The target was an LprI family lysozyme inhibitor protein from an unclassified Rhizobium.

Target sequence: MNVWRGTFSRLLLPALALSIPTLVCAVEQKNIEATASTGVQKQVDAVRPSYKSCFKQSEGVTVAMRDCAATELEYQDNRLNRAYRTLRAKLEQISATQLRDEERAWIAERDRQCAVDKDGGTAALVVADDCLVQTTSKRAAELESRLPR

Starting minibinder: MIENMTKEEIMLFISQKMMKLRILLQEGKRFSDDDDDDDDEEIKELMNEIEEGLKFLDEQLKQQQQQ

In silico complex, binder last:
Amino acid sequence: MNVWRGTFSRLLLPALALSIPTLVCAVEQKNIEATASTGVQKQVDAVRPSYKSCFKQSEGVTVAMRDCAATELEYQDNRLNRAYRTLRAKLEQISATQLRDEERAWIAERDRQCAVDKDGGTAALVVADDCLVQTTSKRAAELESRLPR
Amino acid sequence: MIENMTKEEIMLFISQKMMKLRILLQEGKRFSDDDDDDDDEEIKELMNEIEEGLKFLDEQLKQQQQQ
Repeated sequence: MNVWRGTFSRLLLPALALSIPTLVCAVEQKNIEATASTGVQKQVDAVRPSYKSCFKQSEGVTVAMRDCAATELEYQDNRLNRAYRTLRAKLEQISATQLRDEERAWIAERDRQCAVDKDGGTAALVVADDCLVQTTSKRAAELESRLPR
Repeated sequence: MIENMTKEEIMLFISQKMMKLRILLQEGKRFSDDDDDDDDEEIKELMNEIEEGLKFLDEQLKQQQQQ
């Protein structure tokens, strides 16, 4: 949002290129390398390996990285929808209402946590997208854990 | 305000609105057994904003062809 205010008068800022690539690399590094290189911590198959490969193949290009995130988010949302509907089908009316209210509260919290940083330029869009992917994957796994084996 | 945006800025604006629209549609599937349809107005607004963005992109391309 700050990017398109009155400060966009001219292309006199090669420094934007320096800031943007650094943020993009940090996002890519944070999402992919942290998942792979964090010693004990593994994402418990939270996101698919293809998501990480897609980010690498994007080479820091914002539009390509956002497409990677959109594809993974669609997968994780479908996964969450299946878990939610399966749980709801097993619950009586009162408990089903409680699950719905819990899920709506989770959505509100996800949107708060994954809000786009207004001062982060285009890299902030990718960070917010990845936040949506990661939080949705975790929520899907949580609801799946409530299902009987 | 969209009339003051560059082509790249308009494309990012459209991209953000499309992401929000995709999310709302997925959530509608999740709660499809409920009688909660209060998202219809927000969906309509997002579609209108996307159409407006596309209109301005088309106008910028026409202006560039005229030089």

All structures and binding effects described here were computed, and none was measured.

## Variant 1: position 27

The first swap put isoleucine in place of Glu27, a residue of the binder's first helix that lay against target Ile107 and formed a salt bridge with Arg110. Predicted binding was essentially unchanged, so the starting design remained the current lead. Isoleucine kept the Ile107 contact but lost the bridge. The binder shifted, losing its Ile23 contact with target Leu73 and its Gln26 hydrogen bonds to Asn81, while its Lys29 gained a possibly compensating bond to target Asn78.

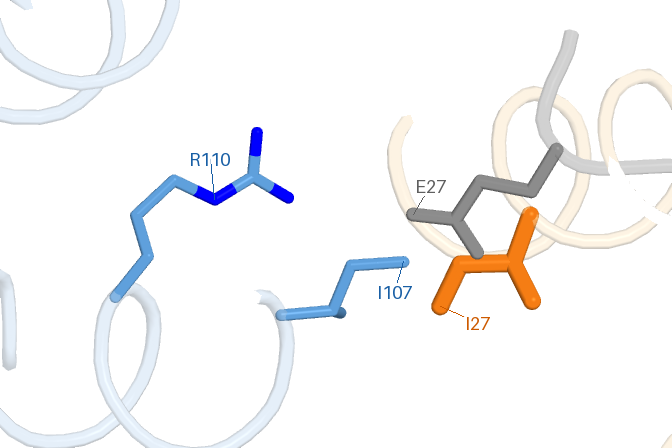
Isoleucine (orange) in place of Glu27 (gray), with target Ile107 and Arg110 (blue). In every panel, a dashed line is a polar contact in that particular model; a bond that most other predictions lack is treated as absent in the text.

## Variant 2: position 22

Glutamine went in place of Arg22, also on the first helix, which only grazed target Ala70. Computed binding went up sharply, and this became the current lead. Gln22 hydrogen-bonded to the backbone of Ala70 and rested against target Glu74. The shorter, neutral amide probably suited the distance to that backbone better than arginine had.

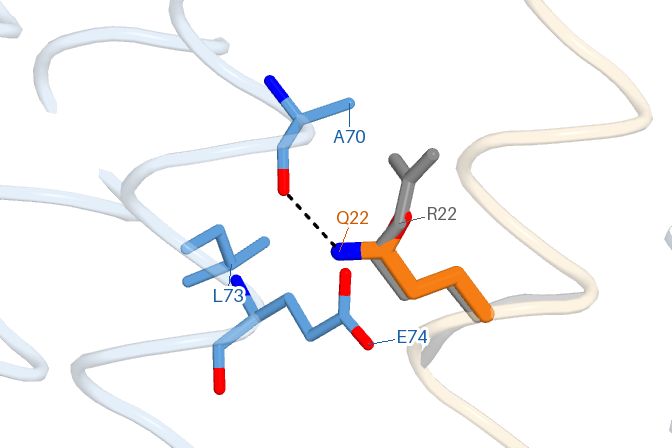
Glutamine in place of Arg22 near target Ala70, Leu73 and Glu74, with the old binder superposed on the new pose.

## Variant 3: position 57

This variant had methionine in place of Leu57, which sat in the binder's second helix without lasting target contact. Predicted affinity was about the same, and the swap was not kept. The pose moved, but methionine also stayed off the target, consistent with a conservative exchange outside the interface.

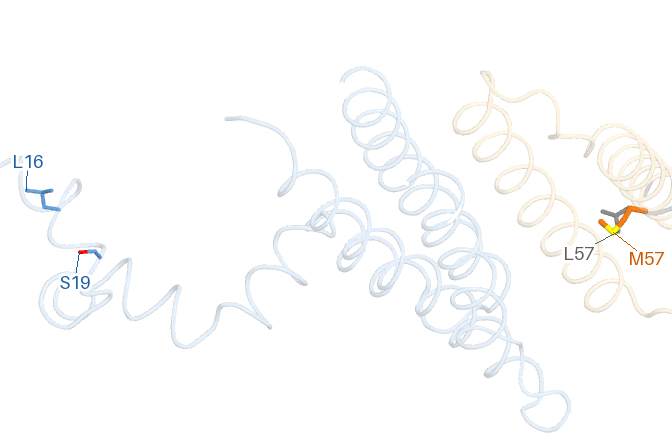
Methionine in place of Leu57, with target Leu16 and Ser19.

## Variant 4: positions 25 and 29

The first helix received arginine in place of Leu25 and asparagine in place of Lys29. Leu25 had no steady target contact, while the backbone of Lys29 hydrogen-bonded to target Arg85. The variant was a much poorer predicted binder and was dropped. The pose shifted, yet Asn29 kept the backbone bond and Arg25 found no partner. These contacts do not explain the loss, and neither swap can be singled out.

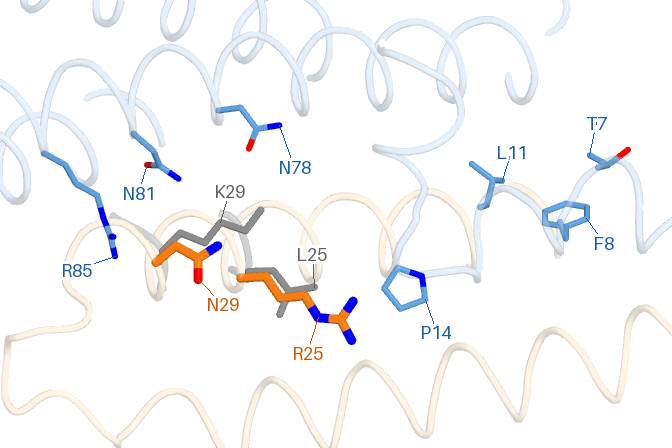
Arginine in place of Leu25 and asparagine in place of Lys29, with target residues including Asn78, Asn81 and Arg85.

## Variant 5: positions 29 and 31

Threonine in place of Lys29, whose backbone bonded to target Arg85, came with isoleucine in place of Phe31. That ring, at the end of the first helix, nestled among target Tyr84, Arg100, Glu103, Arg104 and Ile107. Predicted binding was greatly reduced, and both swaps were discarded. No reliable pose emerged. Branched isoleucine may have fitted the ring's site badly, although threonine, a weak helix former, could also have contributed.

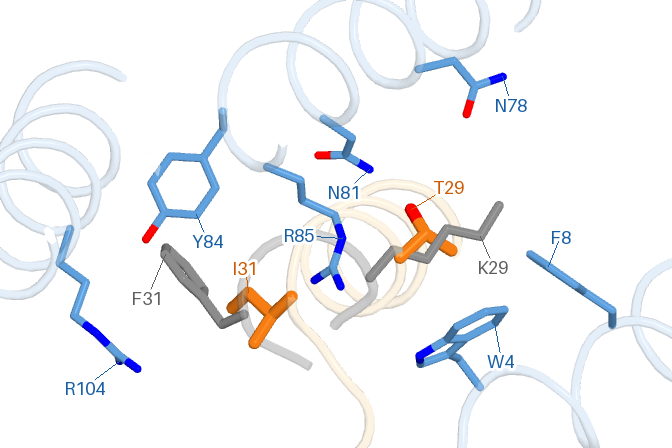
Threonine in place of Lys29 and isoleucine in place of Phe31, overlaid on the earlier pose near target Tyr84, Arg85 and Arg104.

## Variant 6: position 26

Next came asparagine in place of Gln26, which lay against target Asp77, hydrogen-bonded to Asn78 and Asn81, and also made a backbone bond with Asn81. Computed binding held roughly level, leaving the current lead in place. Asn26 kept the Asp77 contact and the backbone bond, but its side chain now hydrogen-bonded to Asp77 instead of the asparagines. This looked like an even trade of polar partners.

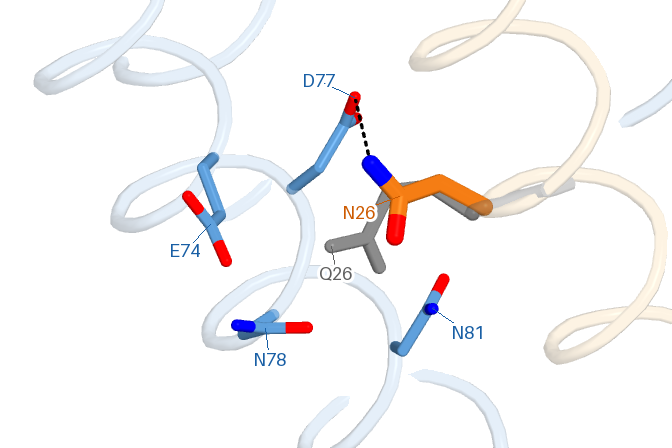
Asparagine in place of Gln26, with target Glu74, Asp77, Asn78 and Asn81.

## Variant 7: position 40

Leucine was tried in place of Asp40, a second-helix residue just after the binder's acidic loop, with no persistent target contact. Predicted affinity was far lower, and the swap was set aside. Leucine did not engage the target either, though the binder moved and its Met19 met target Leu73. The contacts leave the drop unexplained; a hydrophobic residue may have unsettled this very polar stretch.

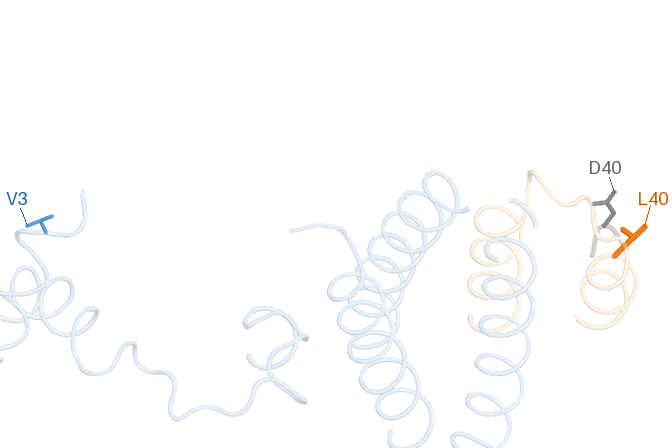
Leucine in place of Asp40, with target Val3.

## Variant 8: position 31

Glycine in place of Phe31 removed the binder side chain that sat among target Tyr84, Arg100, Glu103, Arg104 and Ile107. Computed binding went down steeply, so phenylalanine stayed. The complex could not be modelled with confidence. As a lone swap, this pointed to Phe31 as an anchor, probably because its ring covered the nonpolar parts of those side chains, though glycine may also have loosened the helix end.

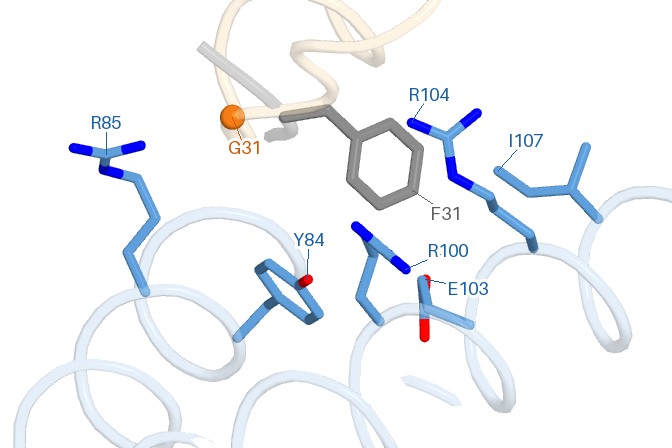
Glycine in place of Phe31, overlaid on the earlier pose with target Tyr84, Arg85, Arg100, Glu103, Arg104 and Ile107.

## Variant 9: position 26

Here the binder had histidine in place of Gln26, the residue touching target Asp77 and bonding to Asn78 and Asn81. Predicted binding was improved, and the variant, carrying Gln22 and His26, became the current lead. Histidine kept the backbone bond to Asn81, lay against both Asp77 and Glu74, and hydrogen-bonded to Glu74. Its ring apparently spanned this acidic patch in a way neither amide had managed.

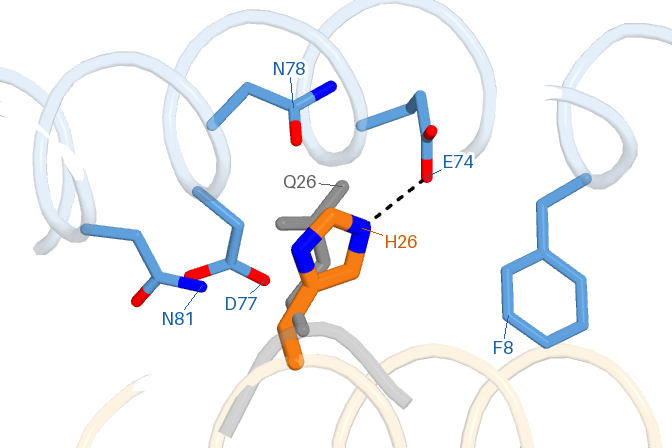
Histidine in place of Gln26, with target residues including Glu74, Asp77, Asn78 and Asn81.

## Variant 10: position 27

Isoleucine in place of Glu27 was tried again, now on the current lead, where the glutamate still touched target Ile107 and paired with Arg110. This time predicted affinity was much lower, and the swap was rejected. The Ile107 contact survived, the salt bridge went, and the shifted binder brought Met19 against target Leu73. Since the same swap had been neutral earlier, the bridge's value probably depended on the surrounding residues; no new hydrogen bond appeared here to offset its loss.

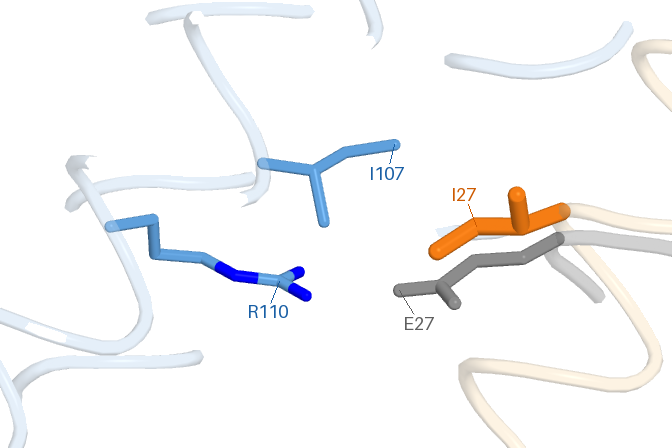
Isoleucine in place of Glu27, with target Ile107 and Arg110.

## Variant 11: position 40

The binder received asparagine in place of Asp40, which still had no stable target partner. Predicted binding was effectively unchanged, and the current lead stood. Asn40 likewise stayed clear of the target. Alongside the leucine result, this suggested that a small polar side chain mattered more here than negative charge.

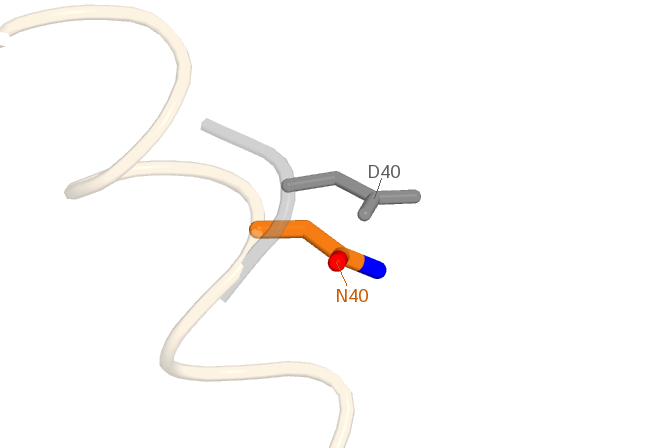
Asparagine in place of Asp40, with no target residue close enough to draw.

## Variant 12: positions 27 and 34

This variant combined isoleucine in place of Glu27 with glutamate in place of Asp34. Glu27 contacted target Ile107 and Arg110, while Asp34, in the binder's loop, formed a salt bridge with target Arg88 and leaned on Arg100. Computed binding went down heavily, and neither swap was kept. There was no trustworthy pose to inspect. Isoleucine alone had already been costly on this lead, so the effect of the longer loop acid remained unknown.

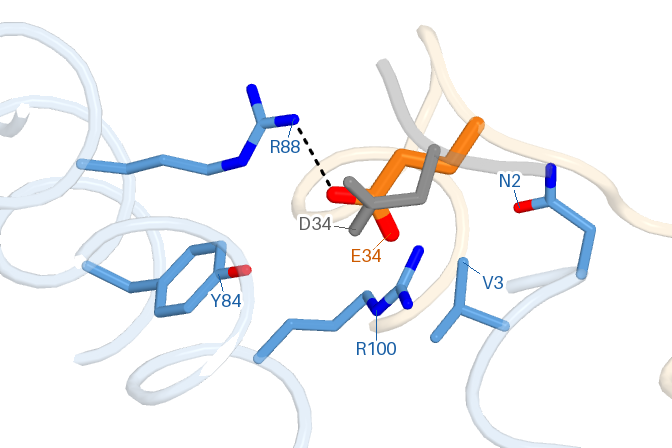
Glutamate in place of Asp34, with target residues including Tyr84, Arg88 and Arg100.

## Variant 13: positions 15 and 31

The first helix took tyrosine in place of Ser15, which just brushed target Arg66, and leucine in place of Phe31, the ring seated between target Tyr84 and Ile107. The result was a far poorer predicted binder, and it was abandoned. Its placement on the target was uncertain. Leucine may have been an inadequate substitute for the flat ring, but bulky tyrosine could equally have crowded Arg66.

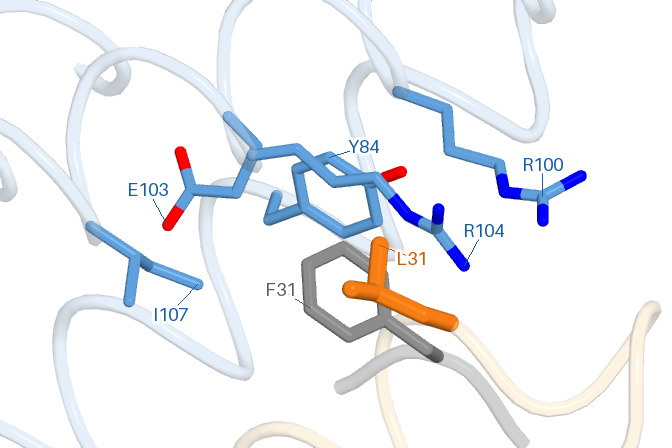
Leucine in place of Phe31, with target Tyr84, Arg100, Glu103, Arg104 and Ile107.

## Variant 14: positions 14 and 35

Glutamate in place of Ile14 was paired with asparagine in place of Asp35. Ile14, on the first helix, had no regular target contact, and Asp35, in the loop, only skimmed target Arg104. Predicted binding was strongly reduced, so the current lead was retained. Neither new residue held onto the target, although in the altered pose binder Leu12 gained a backbone bond with target Arg66 and contact with Thr122. Glutamate might have disturbed the binder's own packing, or asparagine weakened the attraction to nearby arginines; the variant could not separate these possibilities.

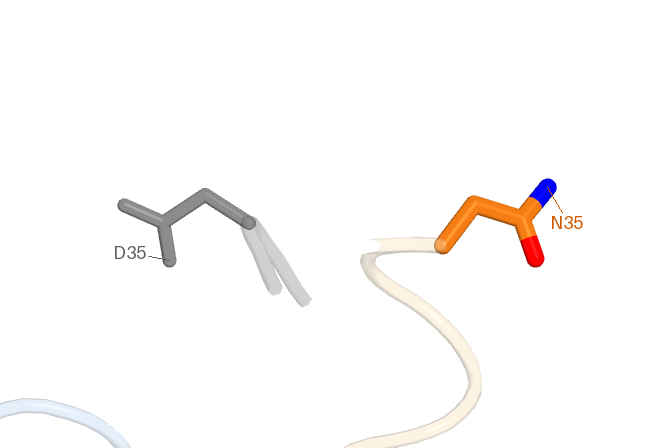
Asparagine in place of Asp35, with the old binder superposed on the new pose and no target residue near enough to draw.

## Variant 15: positions 27 and 30

The swaps were arginine in place of Glu27, the partner of target Arg110 and Ile107, and phenylalanine in place of Arg30. Binder Arg30 formed salt bridges with target Asp77 and Glu103, hydrogen-bonded to Asn81, and lay along Leu80 and Tyr84. Predicted affinity was drastically lower, and the pair was discarded. No dependable pose was found. Either swap could have been responsible, since one set a positive charge near Arg110 and the other removed the partner of the target's acids.

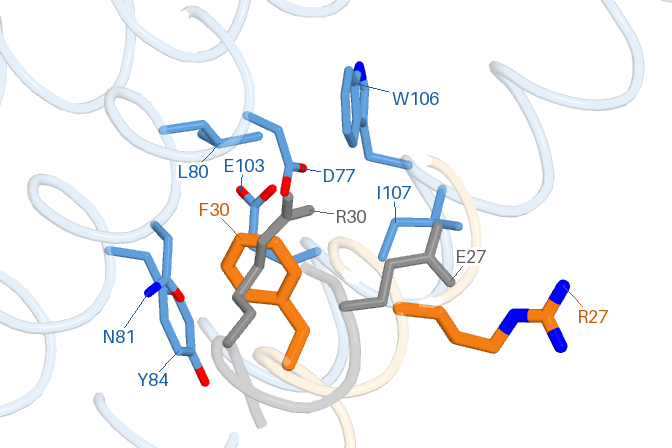
Arginine in place of Glu27 and phenylalanine in place of Arg30, with target residues including Asp77, Asn81, Glu103 and Ile107.

## Variant 16: positions 16 and 60

This variant had threonine in place of Gln16, which made only glancing contact with target Arg66, and lysine in place of Gln60, a second-helix residue with no steady target contact. Computed binding went up, and both swaps entered the current lead. Thr16 hydrogen-bonded to Arg66, while Lys60 stayed off the target. The pose adjusted, settling binder Ser15 against Arg66 and giving binder Asp34 a salt bridge with target Arg100. These contacts plausibly explained the gain, but neither swap was tested alone.

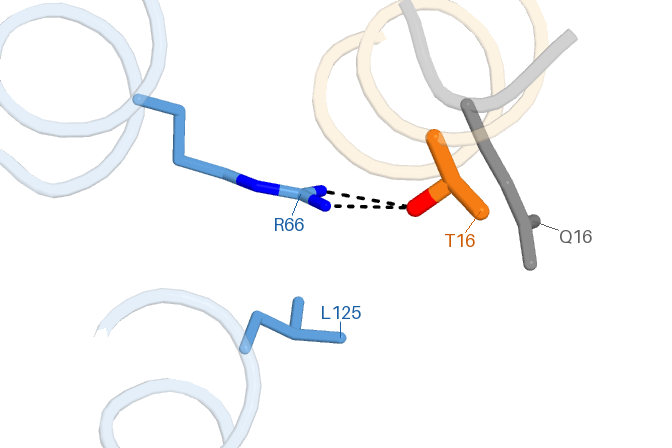
Threonine in place of Gln16, with target Arg66 and Leu125.

## The resulting design

The best design overall carried Thr16, Gln22, His26 and Lys60. It was a far better predicted binder than the start, with a confidently modelled interface.

Final sequence: MIENMTKEEIMLFISTKMMKLQILLHEGKRFSDDDDDDDDEEIKELMNEIEEGLKFLDEKLKQQQQQ

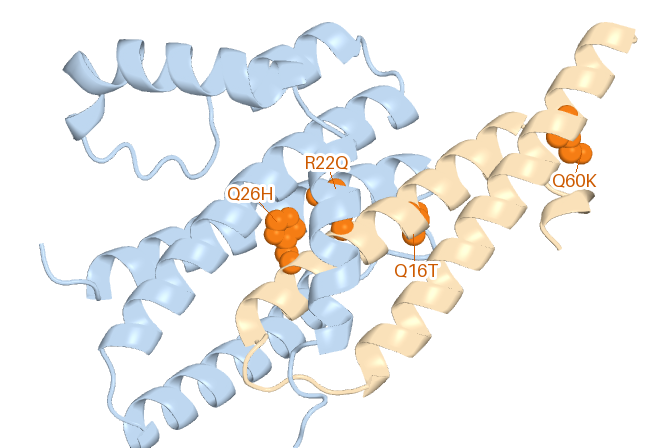
The final complex, with the target pale blue, the binder pale orange and side chains that differ from the start as orange spheres.

## What this target wants

The predictions favored a helix laid along the target's helical surface, followed by an acidic loop. At the helix end, they favored aromatic Phe31 in the site lined by target Tyr84, Arg100, Glu103, Arg104 and Ile107. Nearby, binder Arg30 paired with target Asp77 and Glu103, and binder Glu27 with Arg110. In the loop, Asp33 and Asp34 met target Arg85, Arg88 and Arg100.

The clearest predicted gains came from polar side chains of suitable reach: glutamine at binder position 22 for the target's Ala70 backbone, and histidine at 26 for Glu74 and Asp77. A small hydroxyl side chain at 16, facing target Arg66, also looked useful, though it was never isolated. Binder Met11, Leu12, Met19 and Ile23 supplied nonpolar contacts, including those to target Val63, Ala70 and Leu73, but were never varied.

The predictions argued against giving up the ring at 31, removing the acid at 27 in the later designs, or putting leucine at 40 despite its lack of target contact. Replacing Arg30 also looked risky, although that evidence came only from a paired swap.